# A nanobody against archaeal Rpo5

The target is the archaeal DNA-directed RNA polymerase subunit Rpo5.

Target sequence: MDVRDHRAVPEHRKMDEEEVEDLLEKFDAGKDDLPKIERTDAALKQMDAEEGDVIEIVRDSPTAGKTNYYRVVVDK

Starting nanobody, numbered sequentially along the chain: QVQLQESGGGLVQPGGSLRLSCAASGSTFGIDYMGWYRQAPGKQRELVAAILGEKVKMYADSVKGRFTISRDNAKNTVYLQMNSLKPEDTAVYYCTADDLKTYTEYWGQGTQVTVSS

Backbone model:
């Protein structure tokens, strides 16, 4: 497959438990406050994501630089 | 396509307040990230504030405690309340939105904020 036709998929990384605790404390939030991503999402195929994992997404934008997004894995 | 329309910019004295609005229209389903960046002459565009989903708010250190981001999902509109404005806040403020499903970023045309005595 020729990758020139793909949209750039940003880096997805599963956060460890300590990182998640720090993130949620920083934002004064719970996991339910984060946007959701399905466990079967194509972006998660290379990792063993489980329900409740928090995924950090790093988008490298020419205009905005690096932007960090967070999603919680759900089974649905 | 998503279109973003900023409003609320202008000239204000130091210590004053402004409220910026950004209305999103078009195919807004799936927009989970909205926010504000600013760019002063000769500087790179920098994050001011962003809201992820409805509740997770992120602020640049330089505006914490002075600026508040909020979102009205029924109107697909994000607001930036800017209090205790300083000359250093002078910049063009850009609204941005990201569709996290398609990884597409959208930008408004910008609105000028000038803080001057």

Nothing here comes from an assay: every structure and every effect on binding is a model's prediction.

## CDR3, CDR1 and their neighbours

The first mutant is Tyr103Trp, in the binder's CDR3. The tyrosine rests against target Pro10 and His12 and forms a backbone hydrogen bond with target Arg59. The binder with Tyr103Trp is predicted to outbind the starting design and becomes the baseline. Tryptophan keeps those contacts and also packs against the target's strand residues Ile57, Arg59 and Tyr69, so its larger ring probably covers this surface more fully.

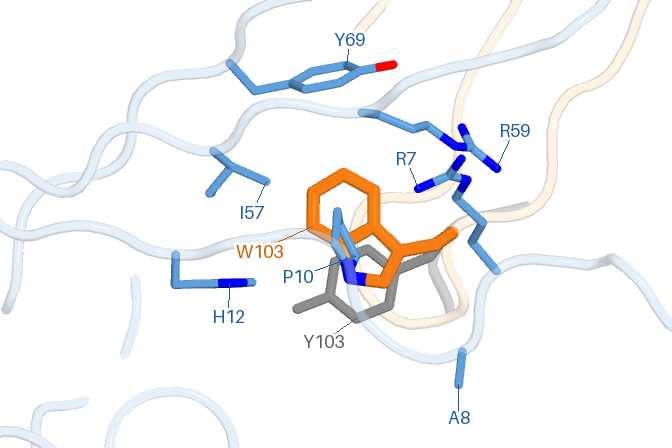
Tyr103Trp, with the old side chain gray, the new one orange, and target residues including Pro10, Ile57, Arg59 and Tyr69 blue. In every panel, a dashed line is a polar contact in that particular model; some don't hold up in repeat predictions, and the text doesn't count them.

Asp32Arg changes a CDR1 residue lying against target Pro35. Once it is introduced, the binder is expected to become much weaker, and the model cannot place it reliably. With no contacts to inspect, we can only suggest that a long, positive side chain fits poorly here.

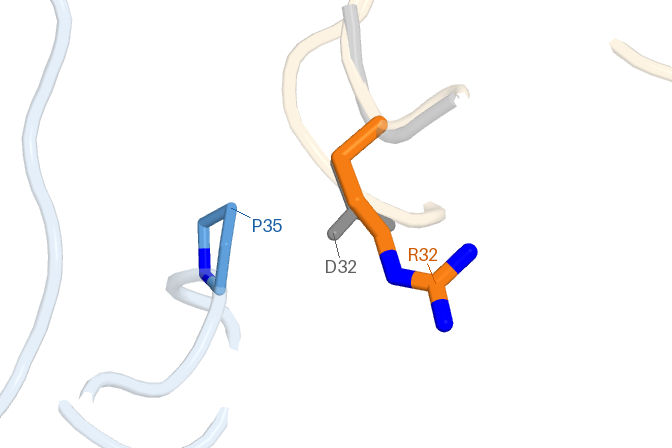
Asp32Arg beside target Pro35.

Met58Leu/Trp103Tyr alters the CDR2 methionine touching target Phe27 and Tyr70, and gives up the tryptophan spanning target Pro10 to Tyr69. Under this variant, the modelled interaction is strongly disfavoured, with no trustworthy arrangement of the complex. The mutant amounts to the starting design plus Leu58, which suggests that branched leucine substitutes poorly for flexible methionine, on top of the cost of losing tryptophan.

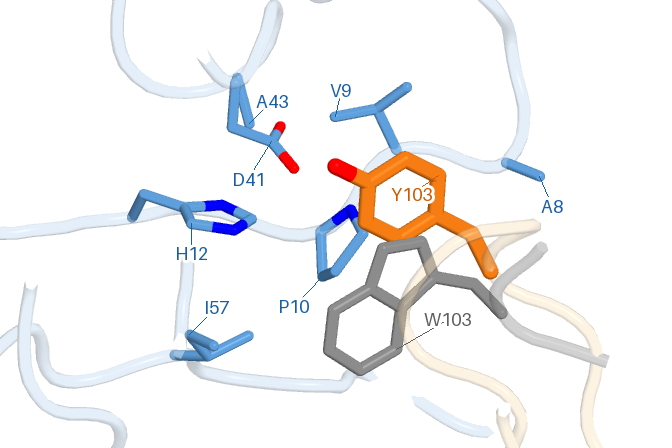
Trp103Tyr near target Pro10, His12 and Ile57.

Asp32Leu/Thr104Val replaces the aspartate on target Pro35 and a CDR3 threonine that grazes target His6 and Arg59. This binder is predicted to outbind the baseline, and both swaps are kept. Leu32 still meets Pro35, and Val104 only brushes Arg59. Elsewhere, binder Tyr37 loses its hydrogen bond to target Thr67, binder Leu100 leaves target Pro35, and Trp103 leaves target His12. The contacts do not explain the gain, and this mutant alone cannot apportion it.

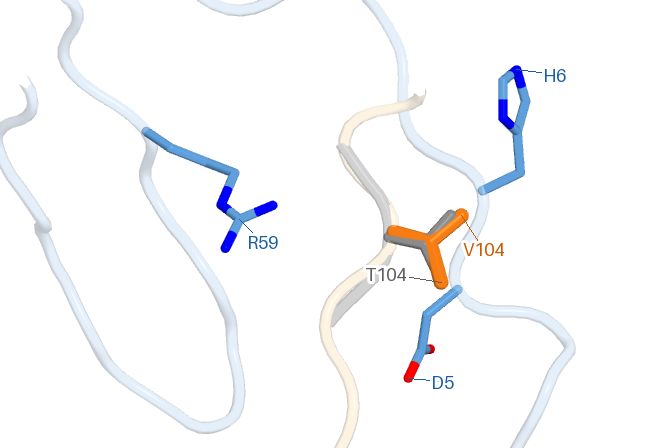
Thr104Val near target Asp5, His6 and Arg59.

Leu32Val/Tyr106His shortens the side chain on target Pro35 and replaces a tyrosine with no lasting target contact. With both introduced, the binder is computed to be weaker. Val32 still touches Pro35 and His106 makes no stable contact, so neither the cause nor the responsible swap is evident.

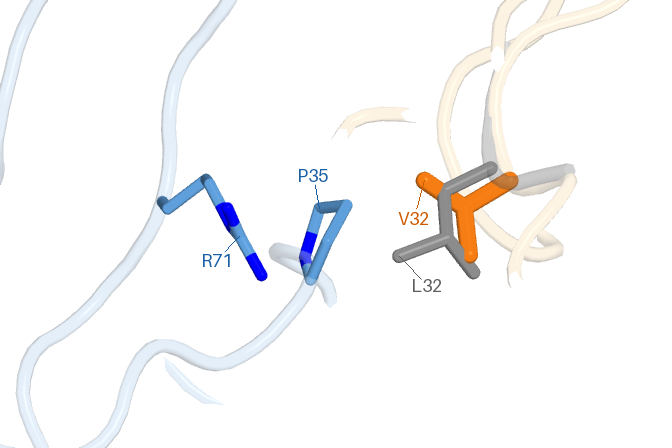
Leu32Val with target Pro35 and Arg71.

Leu32Asp/Tyr33Phe restores aspartate against target Pro35 and removes the hydroxyl from a CDR1 ring lying on target Thr67 and Tyr69. Predicted binding is essentially unaffected, so the baseline stays. Both positions keep their partners, while the bond from binder Tyr37 to target Thr67 and the contact of binder Leu100 with target Pro35 return. At position 33, the ring seems to matter more than the hydroxyl.

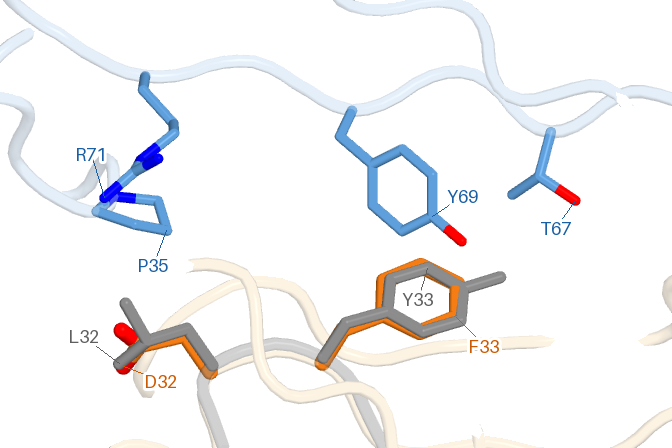
Leu32Asp/Tyr33Phe with target Pro35, Thr67, Tyr69 and Arg71.

## CDR2 and CDR3

Glu54Asn removes a negative charge from a CDR2 position that has no consistent partner on the target. The binder with this swap is predicted to roughly match the baseline, which is retained. Asparagine finds no partner either, probably explaining why the charge matters little.

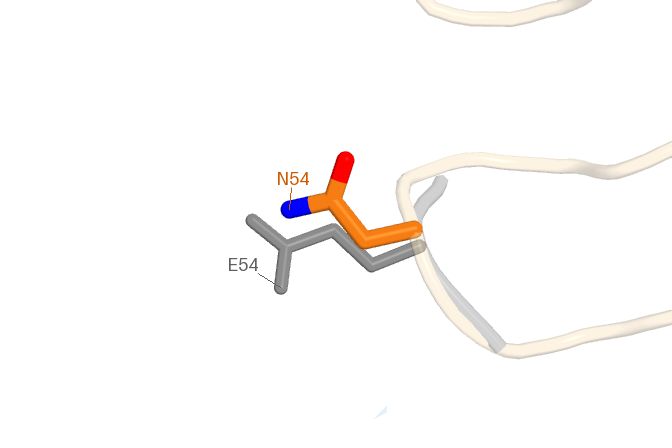
Glu54Asn, with no target residue near enough to draw.

Leu100Ser/Trp103Tyr shrinks two CDR3 side chains. Leu100 packs against target Tyr69 and Arg71, while Trp103 covers target Pro10, Ile57, Arg59 and Tyr69. Once these swaps are introduced, the binder is expected to be far weaker. Ser100 keeps only the backbone hydrogen bond to Arg71. Tyr103 lies against target Val9, Pro10 and His12, hydrogen bonding to the histidine, and binder Asp98 loses its bond to Tyr69. Together the swaps strip packing from around Tyr69, a likely reason for the drop.

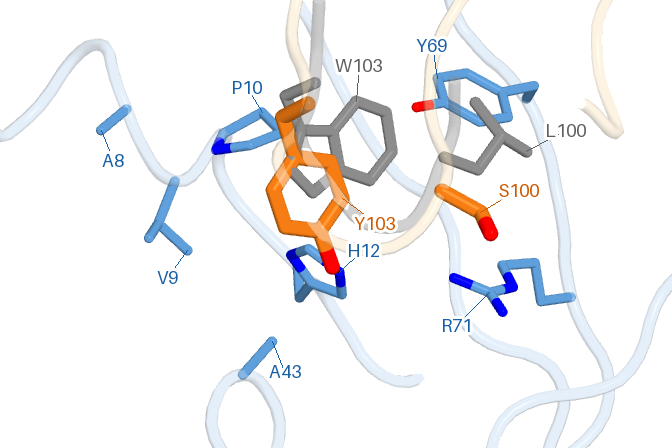
Leu100Ser/Trp103Tyr with target Val9, Pro10, His12, Tyr69 and Arg71.

Glu54Asn/Val56Leu pairs the swap at the unengaged glutamate with a longer side chain where valine touches target Phe27 and Asp33. Under this variant, the modelled interaction is favoured, and both swaps join the baseline. Leu56 keeps those helical partners and also reaches target Leu34, while Asn54 just skims Asp33. Since Glu54Asn alone changes little, the gain probably comes from leucine fitting this largely hydrophobic patch better.

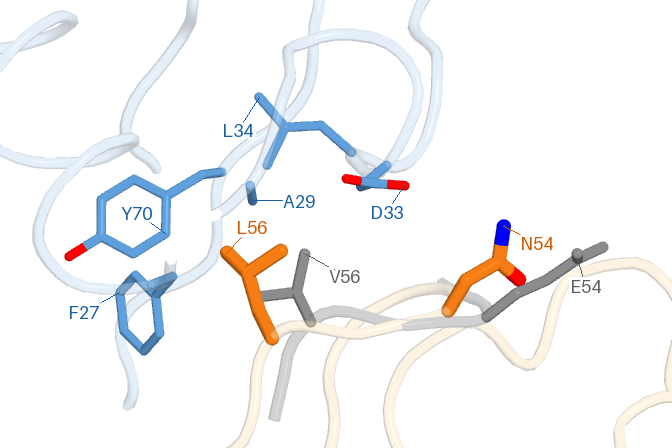
Glu54Asn/Val56Leu with target Phe27, Asp33 and Leu34.

Leu56Asn/Trp103Val puts a polar residue in place of the leucine on target Phe27, Asp33 and Leu34, and a small one in place of the ring on target Pro10, Ile57 and Tyr69. This binder is predicted to underperform the baseline badly, and no dependable complex emerges. Hydrophobic packing probably suffers at both sites, though their shares cannot be separated.

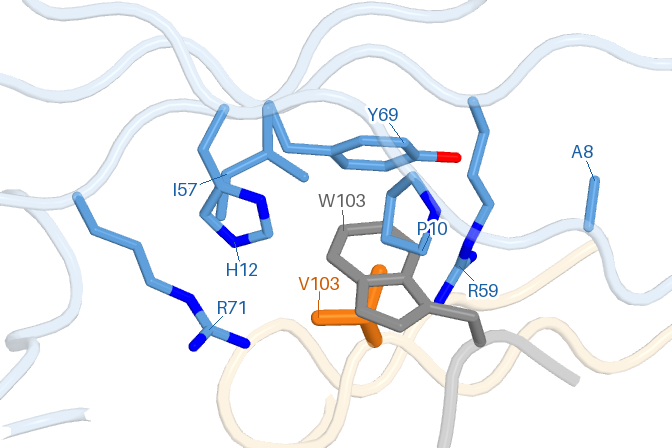
Trp103Val near target Pro10, Ile57, Arg59 and Tyr69.

Asp98Ile replaces a CDR3 aspartate that forms a salt bridge with target Arg59 and both packs against and hydrogen bonds to target Tyr69. Once it is introduced, the binder is computed to be weaker. Isoleucine keeps only the packing. Binder Tyr37 and Glu105 gain hydrogen bonds to the target's Ala64 backbone and Thr63, respectively, while binder Arg45 leaves Thr63. These gains apparently cannot replace a carboxylate serving two polar partners.

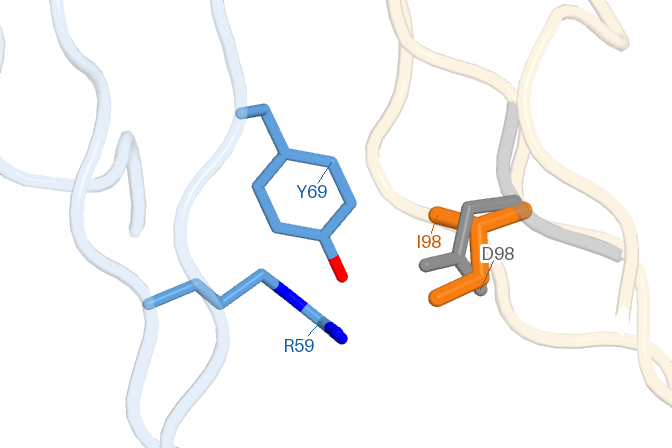
Asp98Ile with target Arg59 and Tyr69.

Leu56Met exchanges the branched side chain on target Phe27, Asp33 and Leu34 for a longer, unbranched one. Under this variant, the predicted interaction is disfavoured. Methionine keeps Phe27 and Leu34, leaves Asp33, and extends to target Leu23 and Tyr70. Reaching further need not help: leucine may fit more snugly, and it has less flexibility to lose on binding.

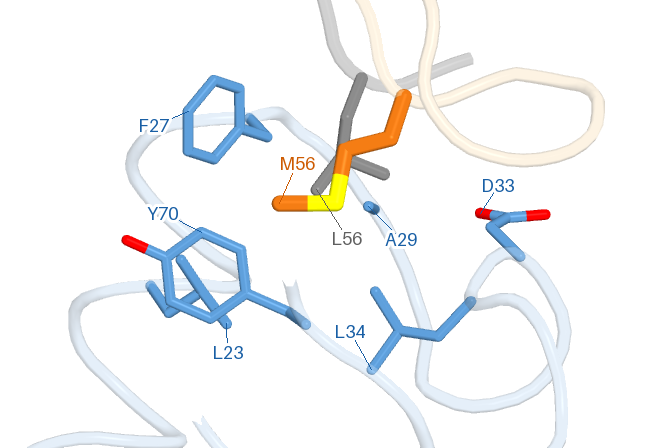
Leu56Met with target Leu23, Phe27, Asp33, Leu34 and Tyr70.

Lys57Arg changes a CDR2 lysine that only brushes target Phe27. The binder with it is predicted to perform about as well as the baseline, which stays. Arginine carries the same charge and makes the same glancing contact, so the target probably sees little difference.

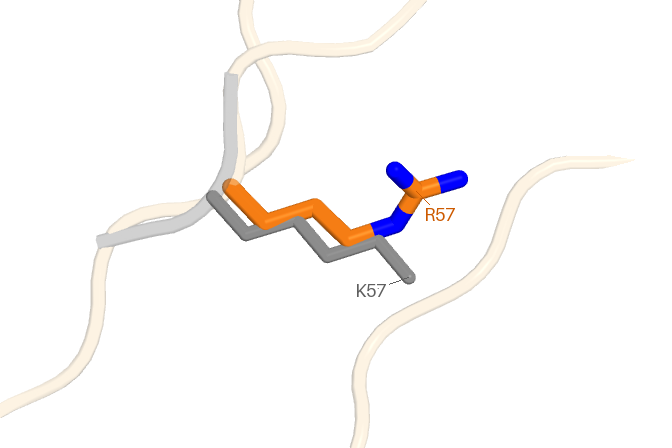
Lys57Arg, with no target residue close enough to show.

## Around target Pro35

Leu52Phe/Gly53Met enlarges two CDR2 residues: the leucine sits against target Pro35, Tyr69 and Tyr70, and the glycine grazes Pro35. With both introduced, the binder is expected to be much weaker, and its placement becomes unreliable. The added bulk may crowd the site, or the loop may need glycine's backbone freedom.

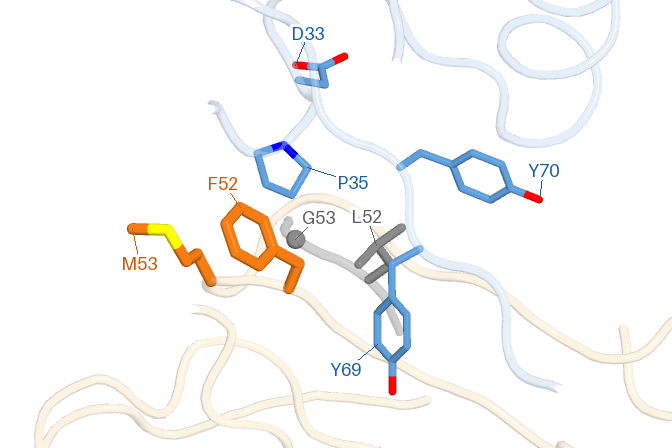
Leu52Phe/Gly53Met with target Asp33, Pro35, Tyr69 and Tyr70.

Leu52Val/Thr102Ala trims that same leucine, along with a CDR3 threonine in faint contact with target Arg7. Under this variant, the modelled interaction is strongly disfavoured, and the model settles on no credible complex. Both mutants at position 52 are consistent with a site sized for leucine, but each carries a second swap that could be responsible.

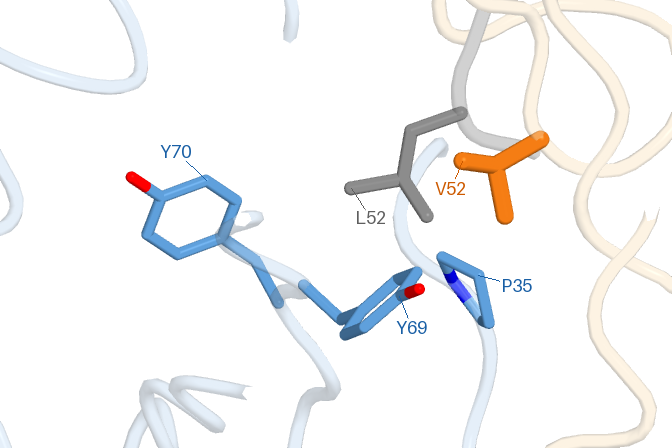
Leu52Val with target Pro35, Tyr69 and Tyr70.

Leu32Asp, on its own, replaces the leucine touching target Pro35. This binder is predicted to roughly match the baseline, so leucine stays. Aspartate makes the same contact, suggesting that hydrophobicity matters little here. The earlier gain from Asp32Leu/Thr104Val may therefore owe more to Val104, although that swap is never tested alone.

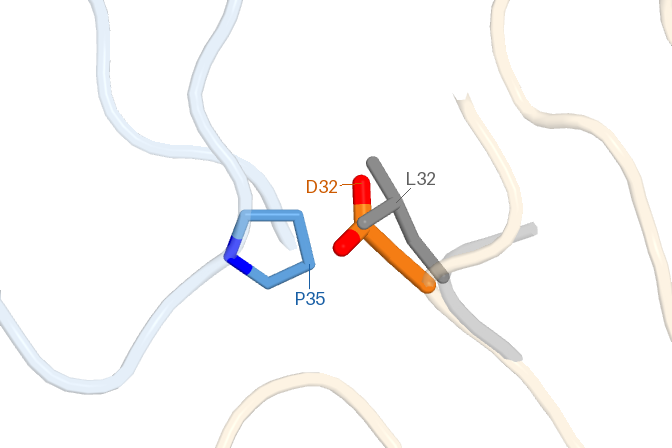
Leu32Asp beside target Pro35.

## The whole interface

The best design carries Asp32Leu/Glu54Asn/Val56Leu/Tyr103Trp/Thr104Val. It is predicted to bind far better than the starting nanobody, with moderate confidence in the modelled interface.

Final sequence: QVQLQESGGGLVQPGGSLRLSCAASGSTFGILYMGWYRQAPGKQRELVAAILGNKLKMYADSVKGRFTISRDNAKNTVYLQMNSLKPEDTAVYYCTADDLKTWVEYWGQGTQVTVSS

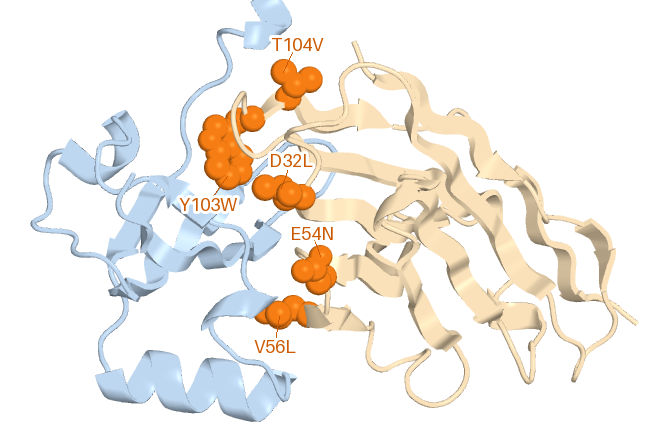
The final complex, with the target pale blue, the binder pale orange, and side chains that differ from the start as orange spheres.

The predictions favour a binder that surrounds target Tyr69 with both hydrophobic and polar contacts. Position 103 prefers the large tryptophan ring, which also covers target Pro10 and Ile57. Position 98 prefers aspartate, pairing with target Arg59 and Tyr69. An aromatic ring at 33 and leucine at 100 complete this patch, though the evidence for them comes from double mutants.

On the target's Phe27 and Leu34, leucine at binder position 56 does better than valine or methionine. Binder Leu52, Gly53 and Met58 look worth preserving, since every mutant altering them fares much worse in the model. Position 32 accepts leucine or aspartate, and the peripheral positions 54 and 57 tolerate the swaps tried. Binder Lys55 and Glu105 form salt bridges with target Asp33 and Arg59, respectively, but their importance is untested.

The predictions argue against arginine at 32, trading the carboxylate at 98 for a hydrophobic group, and combinations that shrink the main packing residues or add bulk at 52 and 53.